Mutating an antibody Fv against YukD

Target, YukD from Eubacteriales: MEKILAEISVPAIGKSYDVFLPKSITVAQAIRMLNQVFEGLNTEYFKDASEMFLCDKDNGVIYNPEEQIWETRITNGSKLLLI

Starting Fv: VH: QVQLPESGPRLVKPSETLSLTCSVSGESVSSGGNIWTWIRQHPGKGLEWIGNIYGVGITRYSPSLKTRLTISIDTSKNQFYLRLNSATAADTAVYYCARERYYEDDDGDNFFLMDVWGQGTTVTVSS VL: DIVMTQSPLSLPVTPGEPASISCRSSQSVQDAFGINFLDWYLQKPGQSPQLLIYLASNRFSGVPDRFSGSGSGTYFTLKISRVEAEDVGVYYCMQSFSKPLTFGQGTKVEIK

Backbone model:
Amino acid sequence: MEKILAEISVPAIGKSYDVFLPKSITVAQAIRMLNQVFEGLNTEYFKDASEMFLCDKDNGVIYNPEEQIWETRITNGSKLLLI
Amino acid sequence: QVQLPESGPRLVKPSETLSLTCSVSGESVSSGGNIWTWIRQHPGKGLEWIGNIYGVGITRYSPSLKTRLTISIDTSKNQFYLRLNSATAADTAVYYCARERYYEDDDGDNFFLMDVWGQGTTVTVSS
Amino acid sequence: DIVMTQSPLSLPVTPGEPASISCRSSQSVQDAFGINFLDWYLQKPGQSPQLLIYLASNRFSGVPDRFSGSGSGTYFTLKISRVEAEDVGVYYCMQSFSKPLTFGQGTKVEIK
Repeated sequence: MEKILAEISVPAIGKSYDVFLPKSITVAQAIRMLNQVFEGLNTEYFKDASEMFLCDKDNGVIYNPEEQIWETRITNGSKLLLI
Repeated sequence: QVQLPESGPRLVKPSETLSLTCSVSGESVSSGGNIWTWIRQHPGKGLEWIGNIYGVGITRYSPSLKTRLTISIDTSKNQFYLRLNSATAADTAVYYCARERYYEDDDGDNFFLMDVWGQGTTVTVSS
Repeated sequence: DIVMTQSPLSLPVTPGEPASISCRSSQSVQDAFGINFLDWYLQKPGQSPQLLIYLASNRFSGVPDRFSGSGSGTYFTLKISRVEAEDVGVYYCMQSFSKPLTFGQGTKVEIK
């Protein structure tokens, strides 16, 4: 199973994490996975994964939830923002 | 130096749409790391967060206003907008636009700060 | 919605003396790492609000060191060690822990 390593900044909890993302999952599935990880840290903010977005931290591009990770520009060393 | 002047009609009739513009200078509205925000201040009262927009598409709205509220952005004009339908006297306020900027500190903590505010524009909703 | 309650609502002060403003939230604004999503703003007469303190205790750029913030969880304090005439205005706490962002009612600081 191919994965990429991305740095994901999560301002709602104020921290960044290095996260392995499987290339074959969609951006929406990645957000749901991240939501489950962070839910216990801020329950109200992470209660609805469909209200969350994954973005490129440097240029602000909002990744399409229906694309698979390999279909996006996300690659090893990408810096992402979960908001 | 970033500046955020607000503009729009000072008087809005009840049931009409309240429409405001925030003109951003000194920075692109499409710059990564920024959230563009509307805040209002009712006469003799405190501040109320209305909503914001990140990038060209992610909007968050105050639950009390969301059924009447649209926030949008025009990158070619370097502006973002507030539209509040079905105005009532309760919408009379000073309206501010603000920038929420992304910050990282030396400890690796990250957060948004509302670090630049416009000058404010007064809107009265009256017959 | 997280309700923010400030005390006092009006604070007459003598120049050179200290001032203290409290802010209480209806639920914790602290995350699991101890980060408190609580900011303080000052709105001087006829001006828009300006950021003073972020994340409970950090002074924003250009803010004099006579301003300090403290607290955690549900109770926070802004202190001015020696009030100056330019410090008059309305002080607001704000939480950014959850949406919607919410402000306290404001504390009006004025020279008596």

Every structure and every change in binding described here comes from computation, and none is an experimental observation. Heavy-chain residues carry the prefix H:, light-chain residues L:, and target residues no prefix. Numbering runs sequentially along each chain and follows no antibody scheme.

The site spans several strands, the loops beside them and some helical residues. In the starting model, CDR-H2 covers a mostly nonpolar patch made of F53, C55, I62, L81 and I83. CDR-H3 runs along the strand segment from G14 to S16 and also reaches S9, P11 and K57. The light chain meets A12 through K15, along with Y17, L41 and N42. Each trial is made on, and compared with, the parent sequence, meaning the best design up to that point.

1. Q: What does H:D109→Y do in CDR-H3? A: Predicted binding is reduced. In the parent sequence, the aspartate forms a salt bridge with K15. With tyrosine there, the Fv cannot be placed reliably on the target, so there are no new contacts to read. A bulky ring may fit poorly beside the lysine, and this trial alone cannot separate added size from lost charge. The aspartate stays.

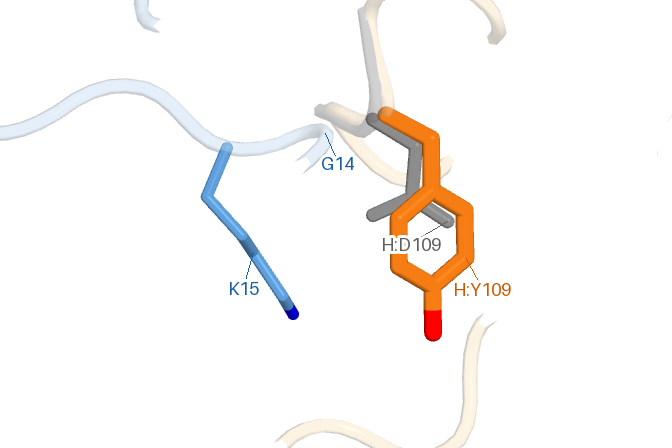
H:D109→Y beside target G14 and K15, with the old side chain in gray, the new one in orange and target residues in blue. The close-ups each come from a single predicted structure, whose polar contacts are dashed; some don't hold up in repeat predictions, and the text doesn't count them.

2. Q: How does L:S98→T, in CDR-L3, compare with the parent sequence? A: Predicted binding is essentially unchanged. Serine only grazes E44, and threonine grazes E44 and Y45. The hydroxyl is preserved and the added methyl group makes no firm contact, which suggests a tolerant position at the rim of the interface. The mutation is not kept.

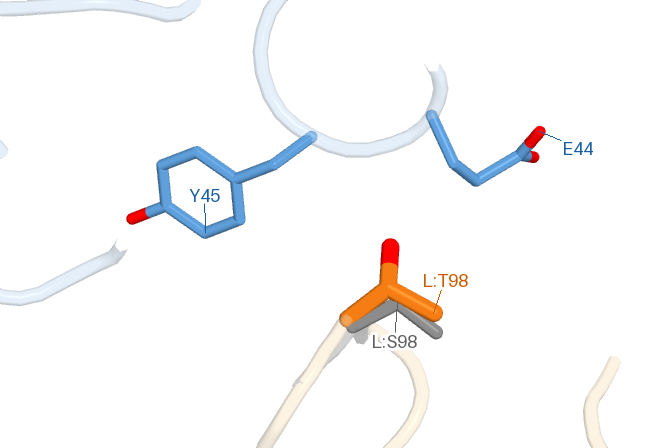
L:S98→T with target E44 and Y45.

3. Q: What follows from H:N110→E in CDR-H3? A: The modelled interface deteriorates sharply. The asparagine lies against G14 and K15, pairs its backbone with that of G14, and hydrogen-bonds to the K15 backbone and to S16. The glutamate variant yields no trustworthy pose. Asparagine's short amide can both donate and accept hydrogen bonds, and a longer side chain that only accepts them probably cannot match this strand. The mutation is dropped.

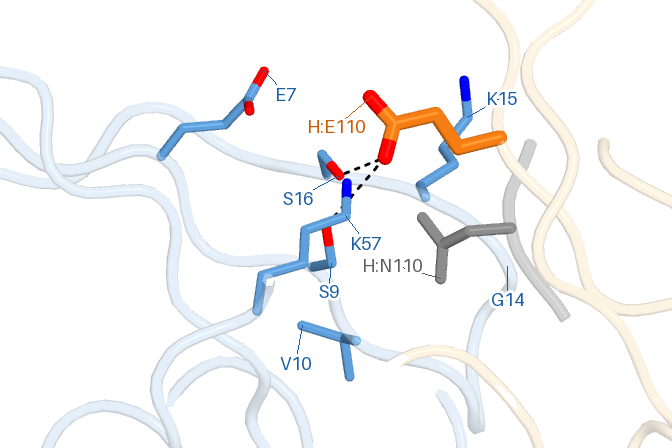
H:N110→E among target residues including S9, G14, K15 and S16.

4. Q: What happens with H:G57→R in CDR-H2? A: The variant outperforms the parent sequence in silico. Glycine, having no side chain, scarcely reaches I62, whereas arginine rests against it. Arginine has a long hydrocarbon stem below its charged tip, and that stem plausibly covers the edge of the nonpolar patch. No salt bridge appears. This variant becomes the parent sequence.

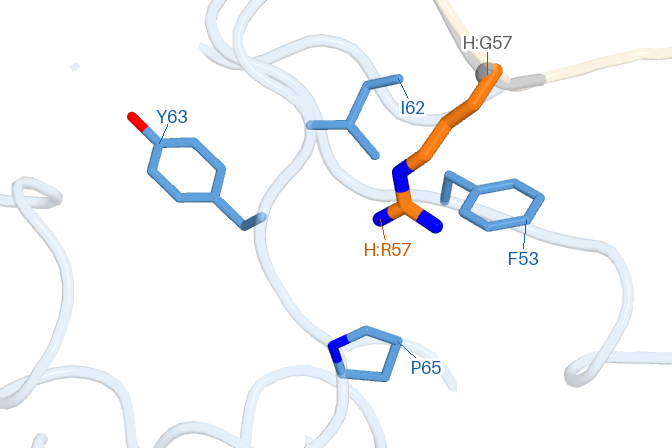
H:G57→R with target F53, I62, Y63 and P65.

5. Q: How does H:N110→L fare in CDR-H3? A: Predicted binding is greatly reduced. The asparagine's hydrogen bonds to G14, K15 and S16 give way to a complex too uncertain to interpret. Leucine is close to asparagine in size, but its side chain cannot hydrogen-bond. Taken with the glutamate result, this suggests that the position needs both the short reach and the polar pattern of the amide. Asparagine remains.

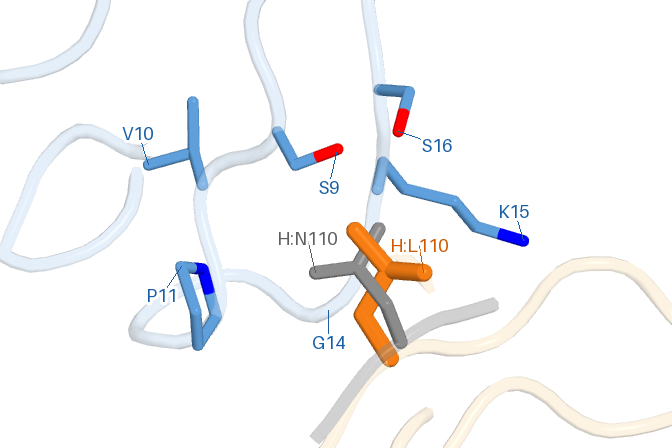
H:N110→L with target S9 to P11 and G14 to S16.

6. Q: What comes of L:A32→G/L:K99→A, in CDR-L1 and CDR-L3? A: The pair performs about as well as the parent sequence in silico. L:A32 leans on L41, and glycine exchanges that contact for a backbone-to-backbone hydrogen bond with the same residue, perhaps because the loop can approach more closely without the methyl group. L:K99 only brushes Y45, and alanine makes no lasting contact. The mutations could each be neutral or could offset one another. Neither is adopted here.

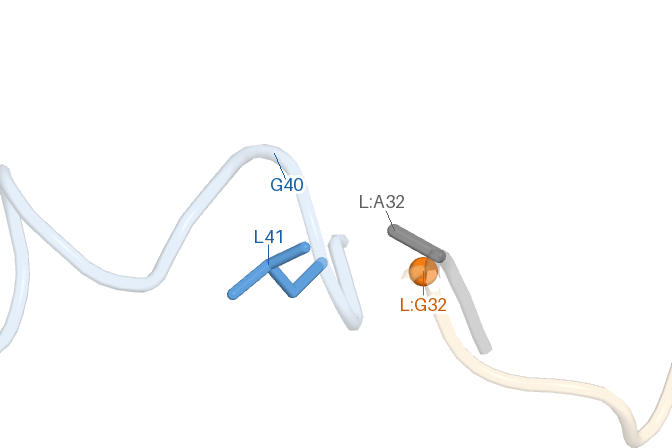
L:A32→G with target G40 and L41.

7. Q: What is the effect of H:I58→W in CDR-H2? A: The modelled interface deteriorates. Isoleucine nestles against F53, I62 and I83, while tryptophan keeps F53 and I62 but loses I83. The neighbours change too: H:Y54 gains I62 and gives up L81, and H:R57 comes away from I62. The broad, flat ring seems to disturb the fit of the surrounding loop, so being hydrophobic is probably not enough here. Isoleucine is retained.

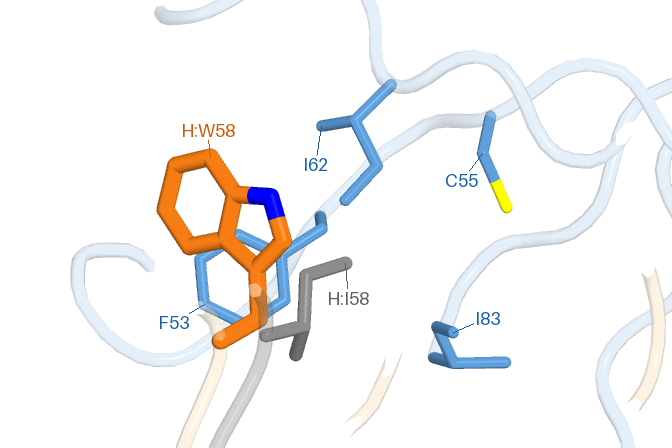
H:I58→W with target F53, C55, I62 and I83.

8. Q: How does H:G32→Y/L:F37→L, in CDR-H1 and CDR-L1, turn out? A: It underperforms in silico. H:G32 only skims the stretch from K57 to G60, and tyrosine makes firmer contact with D58 and N59. On the light chain, L:F37 sits against A12 and I13, whereas leucine leaves I13 and merely brushes P11, A12 and N42. Losing the ring's cover of this nonpolar loop is a plausible cost, although the tyrosine may contribute as well. Both mutations are discarded.

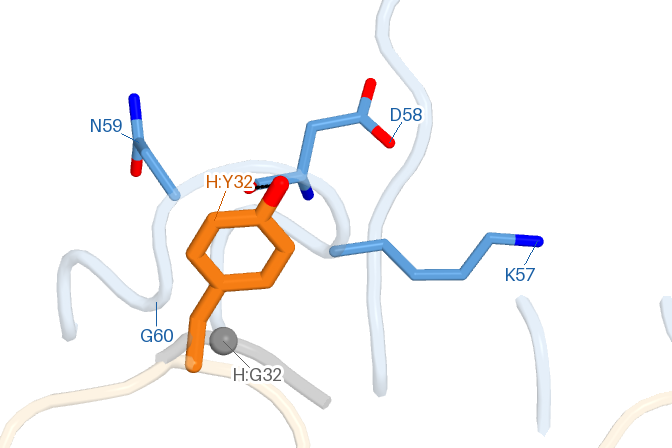
H:G32→Y with target K57, D58, N59 and G60.

9. Q: What about H:G32→Y/H:F112→P, in CDR-H1 and CDR-H3? A: Predicted binding is reduced by a large margin. In the parent sequence, H:F112 lies against P11 and H:G32 just reaches the K57 to G60 stretch, but the variant has no dependable binding pose. Proline removes an aromatic ring and constrains the backbone close to H:N110, which could distort CDR-H3. The same tyrosine allowed a pose in trial 8, so suspicion falls on the proline, though it is not tested alone. The parent sequence stands.

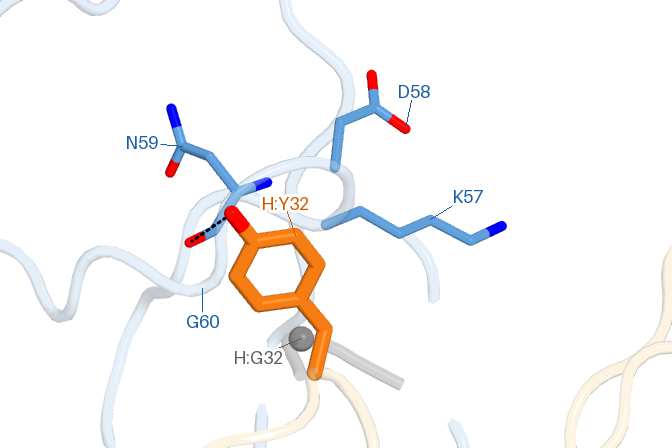
H:G32→Y with the target segment from K57 to G60.

10. Q: What results from H:I58→V/L:F33→M, in CDR-H2 and CDR-L1? A: This pair underperforms the parent sequence in silico. Valine, a carbon shorter than isoleucine, still meets F53 and I62 but misses I83. Methionine keeps the phenylalanine's contact with K15 and loses L41, while L:I35 picks up K15. Each mutation gives up a nonpolar contact, so either or both may be responsible. With I83 now lost by a larger and a smaller residue alike, isoleucine looks well shaped for its place. Neither mutation goes forward.

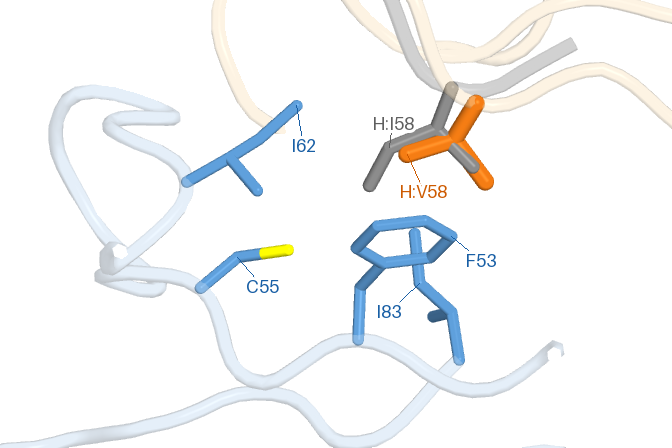
H:I58→V with target F53, C55, I62 and I83.

11. Q: What does L:I35→L do in CDR-L1? A: The modelled interface holds about level. Both residues rest against G14. They are isomers, and the flat surface offered by a glycine probably cares little about where the side chain branches. The parent sequence keeps its isoleucine.

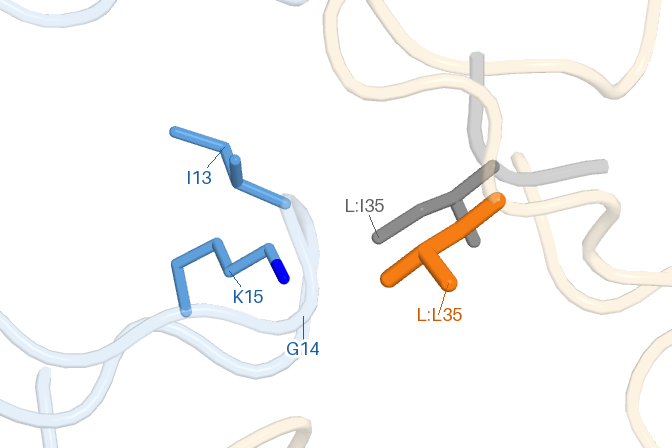
L:I35→L with target I13, G14 and K15.

12. Q: How does H:D109→N compare, in CDR-H3? A: Predicted binding is effectively unchanged. The salt bridge with K15 becomes a hydrogen bond to the same lysine. Asparagine preserves the size and shape of aspartate without its charge, so the charge appears dispensable. Set beside the tyrosine of trial 1, this points to a preference for a compact polar partner for K15. The mutation is not carried forward.

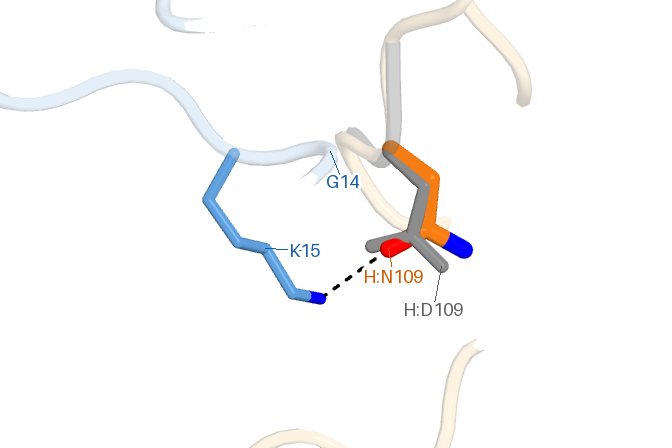
H:D109→N with target G14 and K15.

13. Q: What happens with H:G32→F/L:A32→G, in CDR-H1 and CDR-L1? A: Predicted binding is improved. Where H:G32 hardly met the target, phenylalanine settles against K57 and G60, plausibly using the hydrocarbon part of the lysine. L:G32 again replaces the alanine's contact with a backbone hydrogen bond to L41. That glycine brought no net gain in trial 6, which hints at the phenylalanine, but neither mutation is isolated. Nor can we conclude that phenylalanine beats tyrosine, since tyrosine always came with other partners. Both mutations enter the parent sequence.

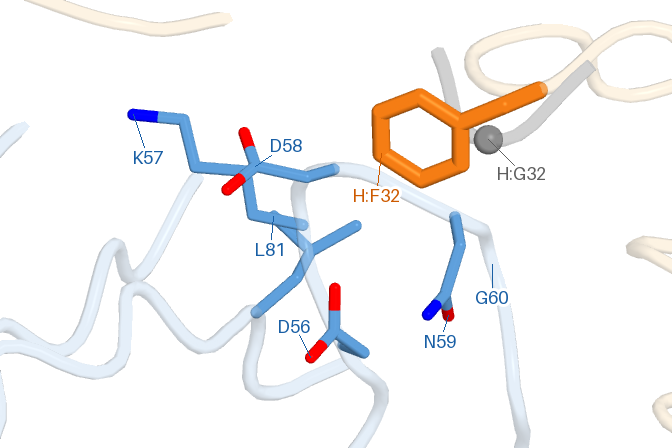
H:G32→F with target D56 to G60 and L81.

14. Q: What is the outcome of L:F33→W/L:K99→S, in CDR-L1 and CDR-L3? A: The modelled interface deteriorates. L:F33 touches K15, Y17 and L41. Tryptophan stays against K15 and Y17 and adds a hydrogen bond to Y17, but loses L41. Serine gives up the lysine's faint contact with Y45. Elsewhere, H:N110 gains contact with G14, while the backbone hydrogen bonds from L:G32 to L41 and from L:F97 to N42 disappear. The larger ring may push the light chain away from L41 and N42, though the serine could share the blame. The pair is set aside.

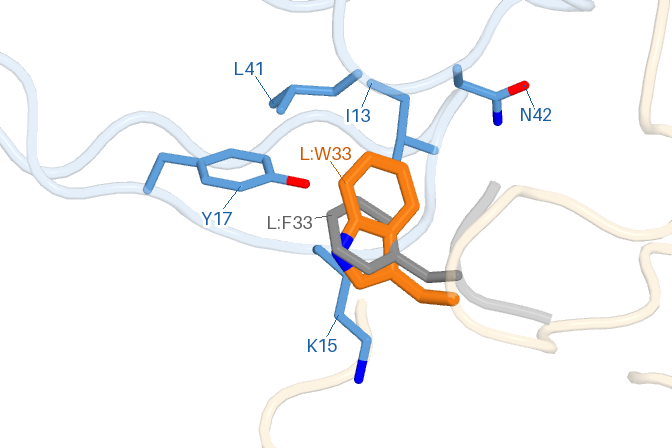
L:F33→W with target I13, K15, Y17, L41 and N42.

15. Q: What does H:I35→W do in CDR-H1? A: The modelled interface improves. Isoleucine has no persistent contact with the target, but tryptophan reaches I83. H:F32 loses G60 and H:Y54 loses C55, yet the balance is favorable. The large ring probably fills open space next to the nonpolar patch, whereas the tryptophan of trial 7 replaced a residue that already fitted. The mutation is kept, giving a new parent sequence.

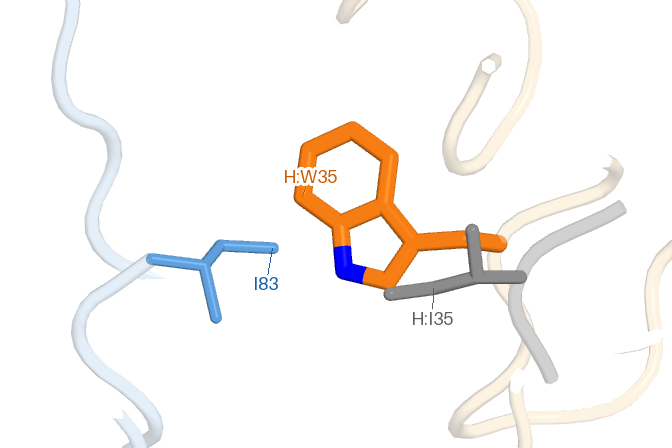
H:I35→W with target I83.

The best design overall is the product of trial 15, which carries H:G32→F/H:I35→W/H:G57→R/L:A32→G. It far outperforms the starting Fv in silico, and its interface is predicted with confidence.

Final Fv: VH: QVQLPESGPRLVKPSETLSLTCSVSGESVSSFGNWWTWIRQHPGKGLEWIGNIYGVRITRYSPSLKTRLTISIDTSKNQFYLRLNSATAADTAVYYCARERYYEDDDGDNFFLMDVWGQGTTVTVSS VL: DIVMTQSPLSLPVTPGEPASISCRSSQSVQDGFGINFLDWYLQKPGQSPQLLIYLASNRFSGVPDRFSGSGSGTYFTLKISRVEAEDVGVYYCMQSFSKPLTFGQGTKVEIK

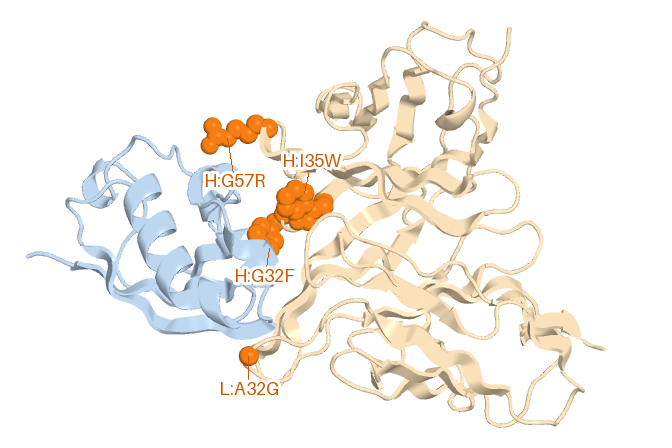
The whole final complex, with the target in pale blue, the binder in pale orange and the side chains that differ from the start as orange spheres.

What, then, does YukD want from a binder? Along G14 to S16, the predictions favor precise polar contacts: asparagine at H:110 and a compact polar residue, aspartate or asparagine, at H:109. On the nonpolar patch they favor isoleucine at H:58, spanning F53, I62 and I83, and tryptophan at H:35 to add cover over I83. Phenylalanine at H:32, which ends up against K57 and L81, is favored in combination with glycine at L:32. Arginine is favored at H:57, although its contact with I62 is not prominent in the final model, which leaves the reason uncertain.

The predictions also support keeping the phenylalanines at H:112 (on P11 and I83), L:33 (on K15, Y17 and L41) and L:37 (on A12 and I13), with the caution that each is changed only alongside another mutation. H:Y54, H:R60, H:Y102, H:E104, L:D31 and L:F97 make contacts too, but their importance is untested. Conservative swaps at L:35 and L:98 make little computed difference. What the predictions disfavor is replacing H:N110 with glutamate or leucine, putting a bulky ring at H:58 or H:109, probably a proline at H:112, and changes that pull the binder off I83, I13 or L41.